# A nanobody against a resolvase/invertase-type recombinase domain

The target was a resolvase/invertase-type recombinase catalytic domain-containing protein from Bacteroidota.

Target sequence: MAINKYHQVGEIDNVRCSIVEQSIDSKRAEFLKSVLTLNGYEVVVAQKSDDAFDVGVTDLLFNIQMAIYGRYLKTKEGKVITPEEWKRMA

Starting nanobody, numbered sequentially along the chain: QVQLVESGGGLAKPGGSLRLSCVATGTDFKILYGGWYRQAPGKDRELVAEITRSGRTRYADSVKGRFTISRDDAKNAVYLQMSDLKSEDTAVYYCNIIVFIRRSRGYDIQDYWGQGTRVTVSS

Co-folded model of the target and the binder:
């Protein structure tokens, strides 16, 4: 299986994860934790510094680009999160 | 199990001062981010001021030079000192805190909002 540039596996907080985003601030990290958890993923968050965090999910086949462009992720209200909204939300 | 207690709101005259407090209570957490937001009748909630864990701050243009946000990690508190108050500052003010909570395995990151404290500035 070919891995595209946005599908990376690594360790976050000593847990093997598909990497979602790295070196993001606390508001972005909390947003990712909330949305991914709502959509059924087990989320791992590690603090890298006072103001920087890494976020991953334990589903090793998860690919954030495929999830966003495939319309897999929804808000609590059931609305699909578009790529444009994903980039703007923080 | 984190709860916020907001205080310090009320009635002020133009040019006056108020200090809002947001105290977080609970076990095994630390505050990563503190922010104050406000909502006037008929308007969307807007950011007033925010402070990160490293102490970096950002302010809405309308309050720069008049309001100061600060944090006291020993008390798990975030404060908003409001000076030179104007009628346009009349709103309900909400504290927003993001915490990092130690769990039995790993950590969790959660946000909390206060119930709001009313600030009224009138002559």
């Amino acid at each position: 299986m070919a891995i595209n540039k946005y599908h990376q596996v690594g360790e976050i907080d000593n847990v093997r994860c598909s990497i979602v985003e790295q070196s993001i601030d606390s508001k972005r990290a909390e947003f990712l934790k909330s949305v991914l958890t709502l959509n059924g993923y087990e989320v791992v968050v590690a603090q890298k510094s006072d103001d920087a965090f890494d976020v991953g999910v334990t589903d090793l086949l998860f690919n954030i680009q495929m999830a966003i462009y495939g319309r897999y992720l929804k808000t609590k209200e059931g609305k699909v999160i578009t790529p444009e909204e994903w980039k703007r939300m923080a | 199990q984190v709860q916020l207690v907001e205080s310090g709101g009320g009635l002020a005259k133009p040019g006056g001062s108020l200090r809002l407090s947001c105290v977080a209570t609970g076990t095994d957490f630390k505050i990563l981010y503190g922010g104050w937001y406000r909502q006037a009748p008929g308007k969307d909630r807007e950011l007033v001021a925010e402070i990160t864990r490293s102490g970096r701050t950002r302010y809405a243009d309308s309050v720069k030079g008049r309001f100061t946000i600060s944090r006291d990690d020993a008390k798990n508190a975030v404060y908003l000192q409001m000076s030179d108050l104007k009628s346009e500052d009349t709103a309900v003010y909400y504290c927003n805190i993001i915490v990092f909570i130690r769990r039995s395995r790993g950590y969790d990151i959660q946000d909390y909002w206060g119930q709001g404290t009313r600030v009224t500035v009138s002559s």

All the structures and outcomes here were predicted by computer, and none has been tested in the laboratory.

## The acidic loop and the end of CDR3

The first variant combined Arg53Met in the binder's CDR2 with Phe100His in CDR3. Arg53 had lain against the target's Asp50, forming a salt bridge with it and a backbone hydrogen bond to Asp51. Phe100 had rested on the target's strand residues Val45 and Gln47. Predicted binding was reduced, and the starting design remained the incumbent, the best so far. The model could not place this variant with confidence. Losing a charge pair or making the ring more polar could each have been responsible.

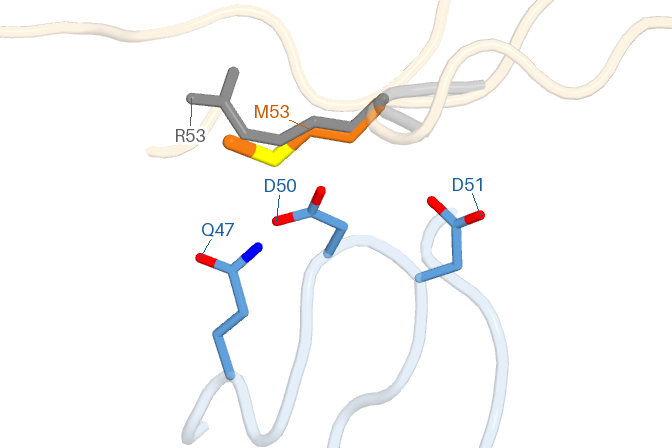
Arg53Met near target Gln47, Asp50 and Asp51, with the old side chain in gray, the new one in orange and target residues in blue. Throughout, dashed lines are the polar contacts of just the one model drawn; the discussion ignores those that don't recur across predictions.

Next came Asp108Thr and Gln110Asp, both in CDR3. Asp108 had formed a salt bridge with Lys33 on the target's helix, while Gln110 only grazed the target's Glu30. The calculation favored the pair, and it became the incumbent. Thr108 hardly reached Lys33, but Asp110 took over the salt bridge, and the binder's Ile109 gained a backbone hydrogen bond to the same lysine. At the target's Lys27, a salt bridge from binder Glu50 appeared and a hydrogen bond from binder Asn96 disappeared. The negative charge may simply have been better placed at position 110.

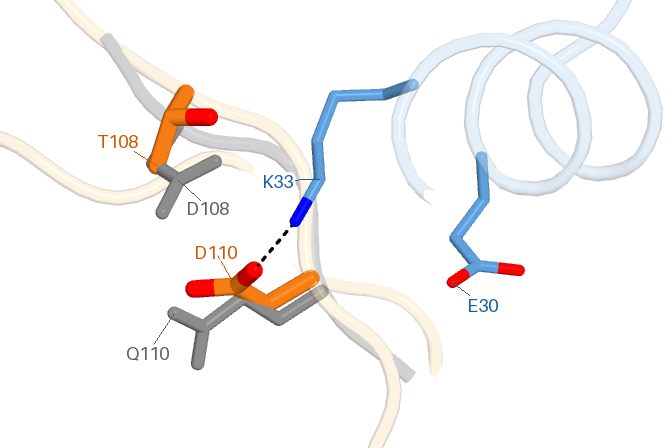
Gln110Asp and Asp108Thr beside target Glu30 and Lys33.

Tyr33Ser in CDR1 was then paired with Thr52Ser in CDR2. Tyr33 had leaned on the target's Lys27, and Thr52 had hydrogen-bonded to the target's Asp51. This variant was much less likely to bind, by the model, and was dropped. No reliable binding arrangement emerged. Serine keeps threonine's hydroxyl but offers nothing like tyrosine's ring, so lost packing on the lysine was a plausible cause, though the swaps were not separated.

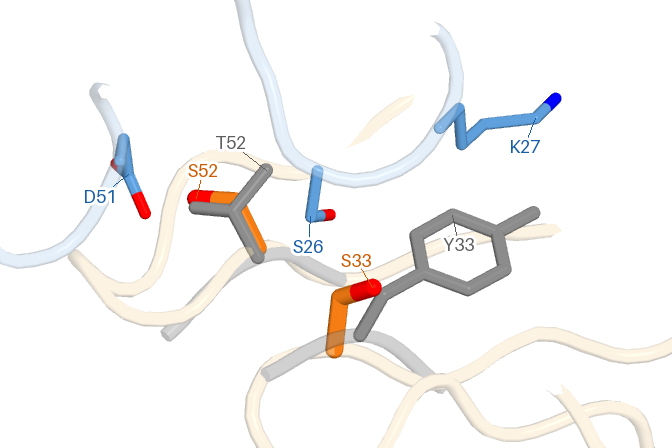
Tyr33Ser and Thr52Ser overlaid on the earlier design's pose, with target Ser26, Lys27 and Asp51.

## Where the helix meets the strands

The following variant carried Ile109Val and Asp111Ile in CDR3. Ile109 had nestled among the target's Ser26, Ala29, Glu30, Lys33 and Val45, bridging helix and strand. Asp111 had pressed against the target's Glu30, one negative charge beside another. Predicted binding fell sharply, so the incumbent stayed. The variant's position on the target was uncertain. Any relief from removing the repulsion was apparently outweighed, perhaps because valine filled less of the hollow or because a branched hydrophobic residue did not suit position 111.

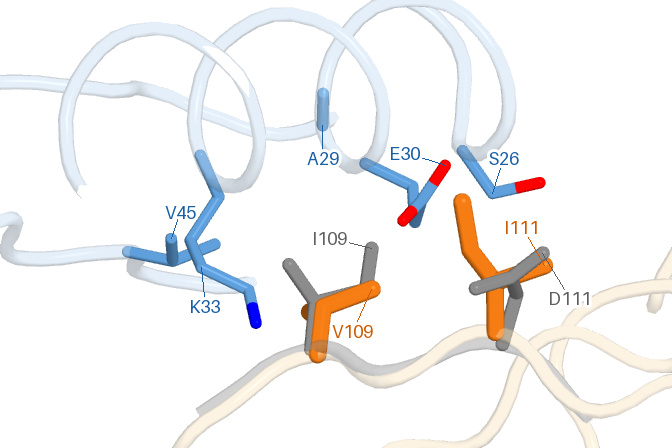
Ile109Val and Asp111Ile superimposed on the earlier design's pose, with target Ser26, Ala29, Glu30, Lys33 and Val45.

Ile109Leu altered the residue in that same hollow, alongside Ser54Val in CDR2. Ser54 had hydrogen-bonded to the target's Asp51 through both its side chain and its backbone. The calculation strongly disfavored the combination, and it was set aside without a dependable structure. Valine has no hydroxyl to offer an aspartate, and leucine branches at a different carbon from isoleucine. With the previous variant, this suggested that shape mattered at 109, although neither tested that position alone.

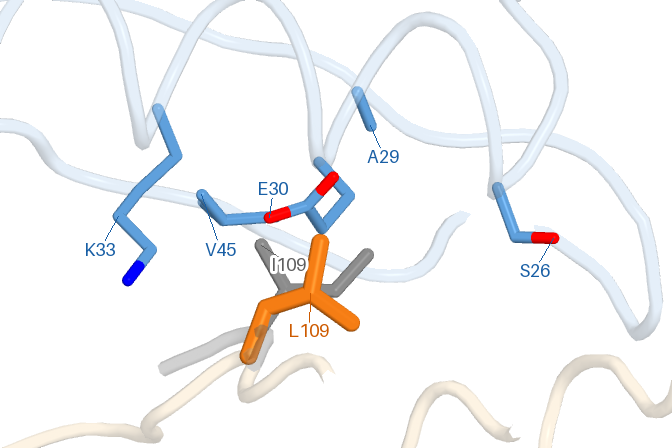
Ile109Leu laid onto the earlier design's pose, among target Ser26, Ala29, Glu30, Lys33 and Val45.

Leu32Ser in CDR1 came with Phe100Tyr in CDR3. Leu32 had touched the target's Ser26 and Phe53, and Phe100 its Val45 and Gln47. The result was expected to be a stronger binder, and both swaps were carried forward. Ser32 hydrogen-bonded to Ser26 while staying against Phe53. Tyr100 hydrogen-bonded to the backbone of Val45 and Gln47, and its packing extended to Ala46 and Phe53. The binder's Ile109 also reached Phe53, although its Lys30 let go of Gln47 and its Glu50 of Lys27. The added hydroxyls probably helped by finding polar partners around a largely nonpolar patch.

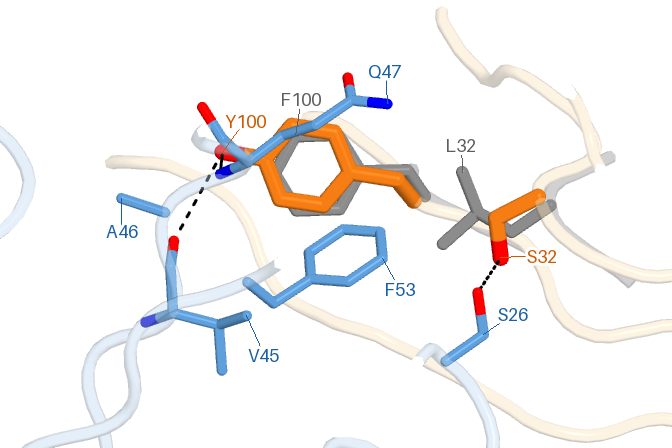
Phe100Tyr and Leu32Ser with target Ser26, Val45, Ala46, Gln47 and Phe53.

## Around the target's Lys27

Ile98Asp and Arg105Tyr both lay in CDR3. Ile98 had sat on the target's helix against Ser26, Lys27 and Glu30, and Arg105 had formed a salt bridge with the target's Glu42. By the model, this variant was far less likely to bind, and it went no further. It had no convincing docked position. An aspartate at 98 would replace nonpolar packing with a negative charge near Glu30, while tyrosine at 105 could not keep the salt bridge.

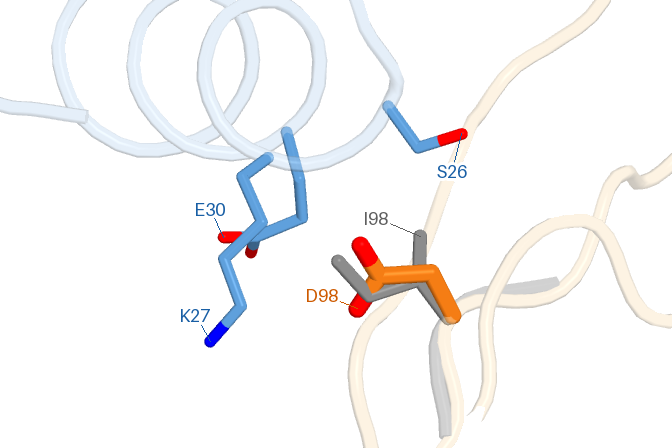
Ile98Asp overlaid on the earlier design's pose, facing target Ser26, Lys27 and Glu30.

Another variant joined Tyr33Arg in CDR1 to Arg56Asn in CDR2. Tyr33 had covered the target's Lys27, whereas Arg56 by now only brushed the target's Asp51. Predicted binding was greatly reduced, leaving the incumbent in place. Arg33 made a salt bridge with the target's Asp25 and a hydrogen bond to Ser26, but it also brought a positive charge against Lys27, which lost its hydrogen bond from the binder's framework Tyr37. Asn56 stayed marginal. The disturbance at Lys27 seemed the likelier cost, despite the new polar contacts.

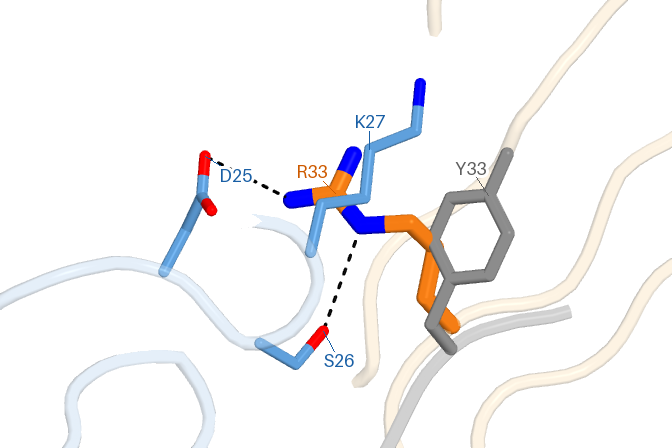
Tyr33Arg with target Asp25, Ser26 and Lys27.

## The strand surface and its neighbors

Thr52Asp in CDR2 was tried with Tyr100Leu in CDR3. Thr52 had hydrogen-bonded to the target's Asp51, and Tyr100 had spread over its Val45, Ala46, Gln47 and Phe53, bonding to the strand's backbone. The variant was expected to be a much weaker binder and was not kept. Asp52 put one carboxylate against another at Asp51. Leu100 retained only Phe53, from which the binder's Ser32 and Ile109 withdrew, while its Glu50 regained the salt bridge to target Lys27. Both repulsion and lost packing could have contributed.

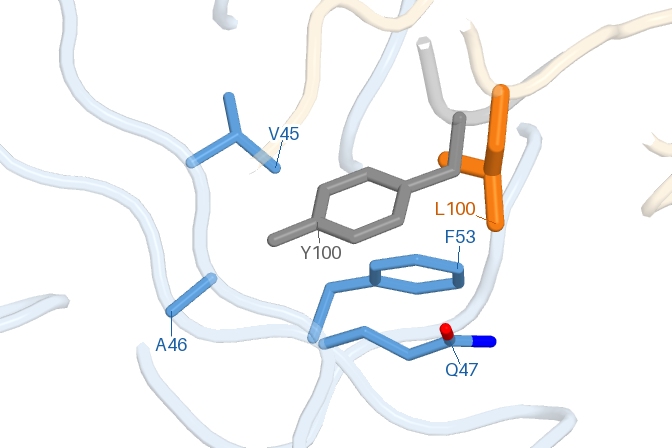
Tyr100Leu beside target Val45, Ala46, Gln47 and Phe53.

Tyr100Leu appeared again, now with Asp111His. The tyrosine had covered the target's strand, and Asp111 had crowded the target's Glu30. Predicted binding was essentially unchanged, and the incumbent held. Leu100 again reached only Phe53, while His111 lay against Glu30 without the like charge. Among other shifts, the binder's Lys30 recovered its hydrogen bond to target Gln47, and its Tyr37 lost the one to Lys27. Comparing the two leucine variants suggested that Asp52 had been costly, that removing Asp111 offset the loss of the tyrosine, or both.

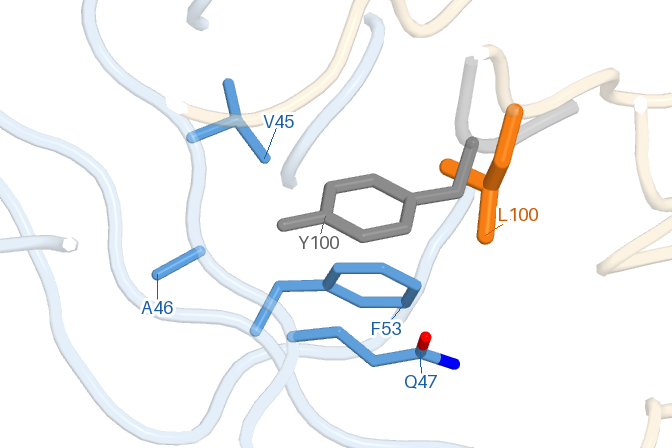
Tyr100Leu in this variant, with target Val45, Ala46, Gln47 and Phe53.

Then came Tyr107Lys and Asp111Gly in CDR3. Tyr107 had only skimmed the target's Asp13 and Val45, and Asp111 still sat against the target's Glu30. Predicted binding improved, making this the new incumbent. Lys107 was as peripheral as the tyrosine, and Gly111 scarcely met Glu30. With no new bond to explain the gain, relief of charge repulsion was a reasonable inference. Glycine would achieve that without the bulk of the isoleucine tried earlier, though the lysine might also have helped.

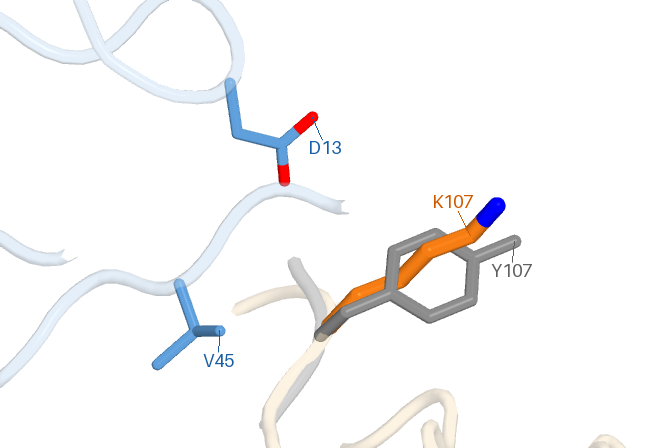
Tyr107Lys near target Asp13 and Val45.

Ile98Phe and Tyr100Phe followed. Ile98 had contacted the target's Ser26, Lys27 and Glu30, and Tyr100 had both packed on and hydrogen-bonded to the target's strand. This pair was disfavored by the calculation and discarded. Each phenylalanine kept its predecessor's packing partners, but Phe100 could not bond to the strand backbone. The binder's Tyr33 gained a hydrogen bond to Lys27, while Asn96 lost one it had recovered, and Ser32 and Ile109 loosened their hold on the helix. The missing hydroxyl or the larger ring at 98 might have explained the decline.

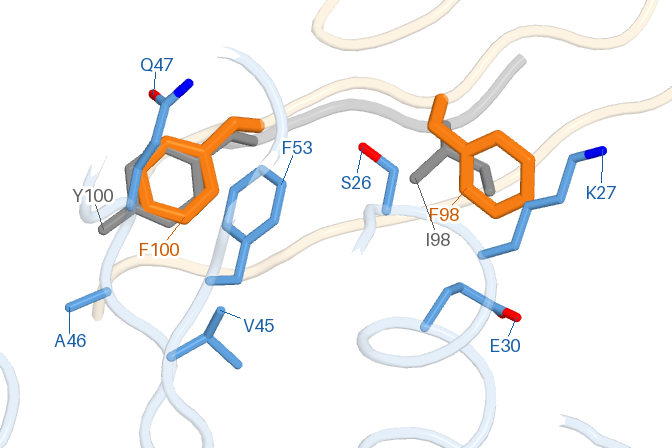
Tyr100Phe and Ile98Phe with target Ser26, Lys27, Glu30, Val45, Ala46, Gln47 and Phe53.

Ser32Ile was combined with Tyr100Arg. Ser32 had hydrogen-bonded to the target's Ser26 and touched its Phe53, a residue also covered by Tyr100 along with Val45 through Gln47. The model made binding much less likely, and the incumbent was retained. Ile32 touched Ser26 and Phe53 without hydrogen bonds. Arg100 bonded to the backbone of Val45 but gave up the packing. In CDR2, Arg53 and Ser54 lost their backbone hydrogen bonds to target Asp51. A flexible, charged side chain was probably a poor substitute for a ring here, though the isoleucine could have shared the blame.

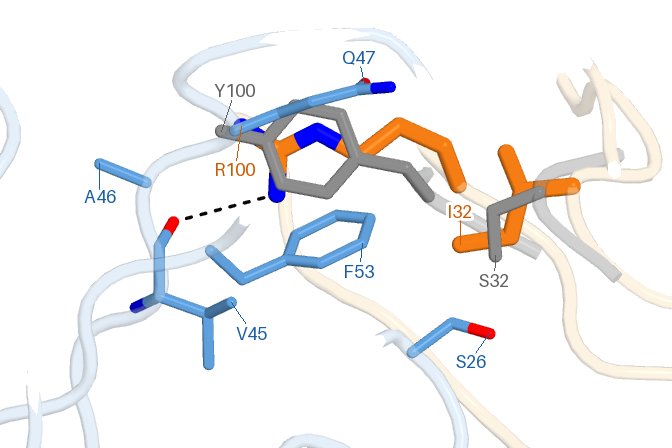
Tyr100Arg and Ser32Ile with target Ser26, Val45, Ala46, Gln47 and Phe53.

## The helix face and the adjoining contacts

Tyr33Arg was next paired with Ile98Arg. Both original residues had rested on the target's Lys27, and Ile98 also on Ser26 and Glu30. Predicted binding dropped steeply, and neither swap was adopted. The model found no trustworthy placement. Although arginine at 98 might in principle pair with Glu30, surrounding Lys27 with positive charges was likely to be unfavorable.

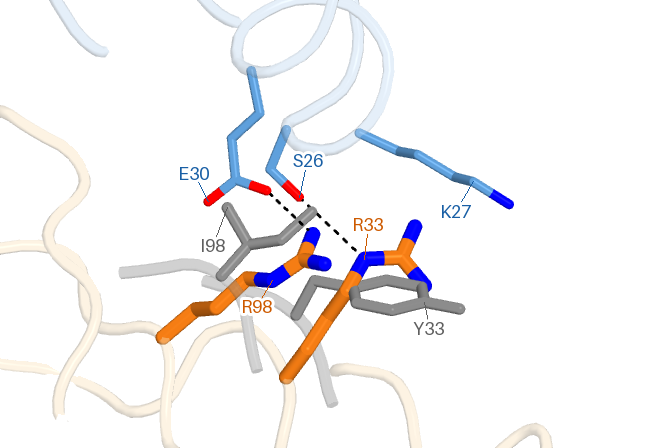
Ile98Arg and Tyr33Arg superimposed on the earlier design's pose, with target Ser26, Lys27 and Glu30.

Tyr33Asn came with Thr108Glu. Tyr33 had lain along the target's Lys27, while Thr108 made only glancing contact with the target's Lys33 and Val45. The calculation heavily disfavored this variant, so the incumbent stood. Asn33 still touched Lys27, and salt bridges formed from Glu108 to Lys33 and from binder Glu50 to Lys27. However, the binder's Ser32 and Asn96 lost their hydrogen bonds to the helix, and its Arg58 approached the like charge of Lys27. The extra salt bridges apparently could not make up for a less well seated helix.

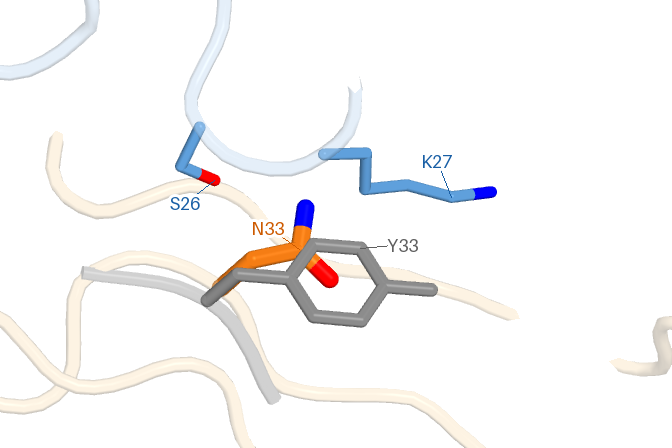
Tyr33Asn beside target Ser26 and Lys27.

Tyr33Pro and Arg53Phe changed CDR1 and CDR2 together. Tyr33 had packed against the target's Lys27, and Arg53 had touched the target's Asp50 while bonding through its backbone to Asp51. A far weaker binder was expected, and the swaps were left behind. Phe53 of the binder preserved the arginine's contacts, but Pro33 touched Ser26 instead of Lys27, and binder Glu50 and Arg58 again closed in on that lysine. The binder's Ser32 and Ser54 each lost hydrogen bonding. Proline may have both removed the aromatic cover and constrained CDR1.

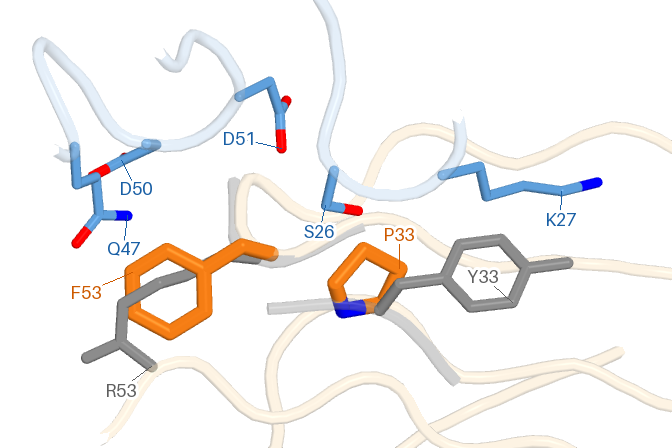
Arg53Phe and Tyr33Pro with target Ser26, Lys27, Gln47, Asp50 and Asp51.

Ser32Gln accompanied Tyr100Phe. Ser32 had bonded to the target's Ser26, Tyr100 to the backbone of its Val45 and Gln47, and both had touched its Phe53. The calculation showed no real preference, and the incumbent remained. Gln32 hydrogen-bonded to Gln47 instead and stayed on Phe53, while Phe100 kept the ring's packing. The tyrosine hydroxyl therefore seemed dispensable in this setting. Either glutamine compensated for it, or Phe98 had been the main cost in the earlier Tyr100Phe variant.

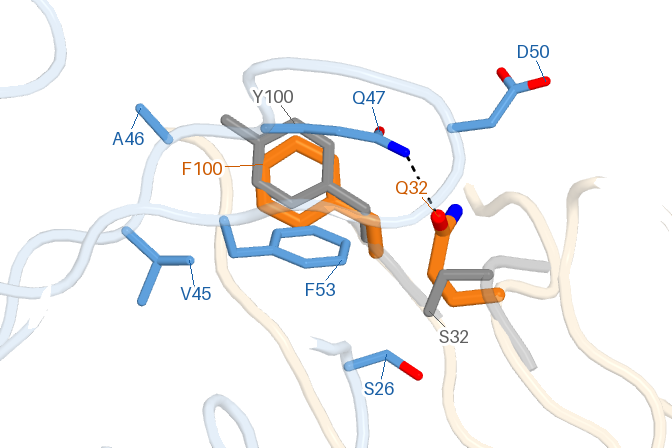
Tyr100Phe and Ser32Gln with target Ser26, Val45, Ala46, Gln47, Asp50 and Phe53.

Arg53His was tested with Ile98Asp. Arg53 had met the target's loop at Asp50 and Asp51, and Ile98 its helix at Ser26, Lys27 and Glu30. Predicted binding was severely reduced, and the incumbent was kept. As with the earlier Ile98Asp variant, no confident complex emerged. That repetition pointed toward the aspartate, although histidine's part could not be excluded.

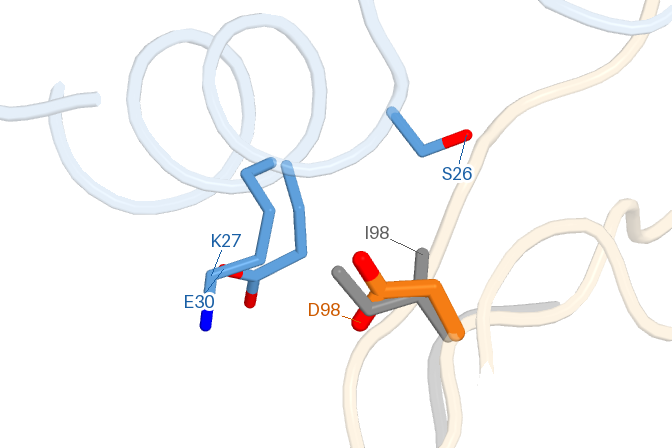
Ile98Asp laid onto the earlier design's pose, near target Ser26, Lys27 and Glu30.

## The whole interface

The best design overall was the incumbent established by Tyr107Lys and Asp111Gly, which also carried Leu32Ser, Phe100Tyr, Asp108Thr and Gln110Asp. Its interface was modelled with confidence, and it was expected to be a much stronger binder than the starting nanobody.

Final sequence: QVQLVESGGGLAKPGGSLRLSCVATGTDFKISYGGWYRQAPGKDRELVAEITRSGRTRYADSVKGRFTISRDDAKNAVYLQMSDLKSEDTAVYYCNIIVYIRRSRGKTIDGYWGQGTRVTVSS

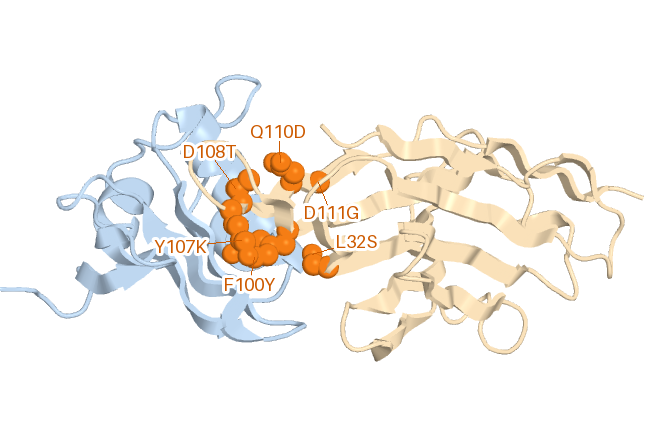
The final complex, with the target in pale blue, the binder in pale orange and the side chains that differ from the start as orange spheres.

Because swaps always came in pairs, the lessons for single positions remained inferences. On the target's helix, the predictions favored isoleucines at binder positions 98 and 109, the latter reaching across to target Val45 and Phe53. They favored the binder's Tyr33 against target Lys27, with Tyr37 and Asn96 supplying hydrogen bonds. Every variant that replaced Tyr33, Ile98 or Ile109 was disfavored.

On the target's strands, the predictions favored an aromatic ring at binder position 100 and a polar residue at 32. Tyrosine with serine served, and phenylalanine with glutamine did about as well. For the target's Asp50 and Asp51, they favored keeping the binder's Thr52, Arg53 and Ser54, with hydroxyl and backbone hydrogen bonds to Asp51. For the target's Lys33, they favored an aspartate at binder position 110.

The predictions argued against acidic binder residues facing target Glu30 or Asp51, arginines crowding target Lys27, and trading close packing for an extra salt bridge.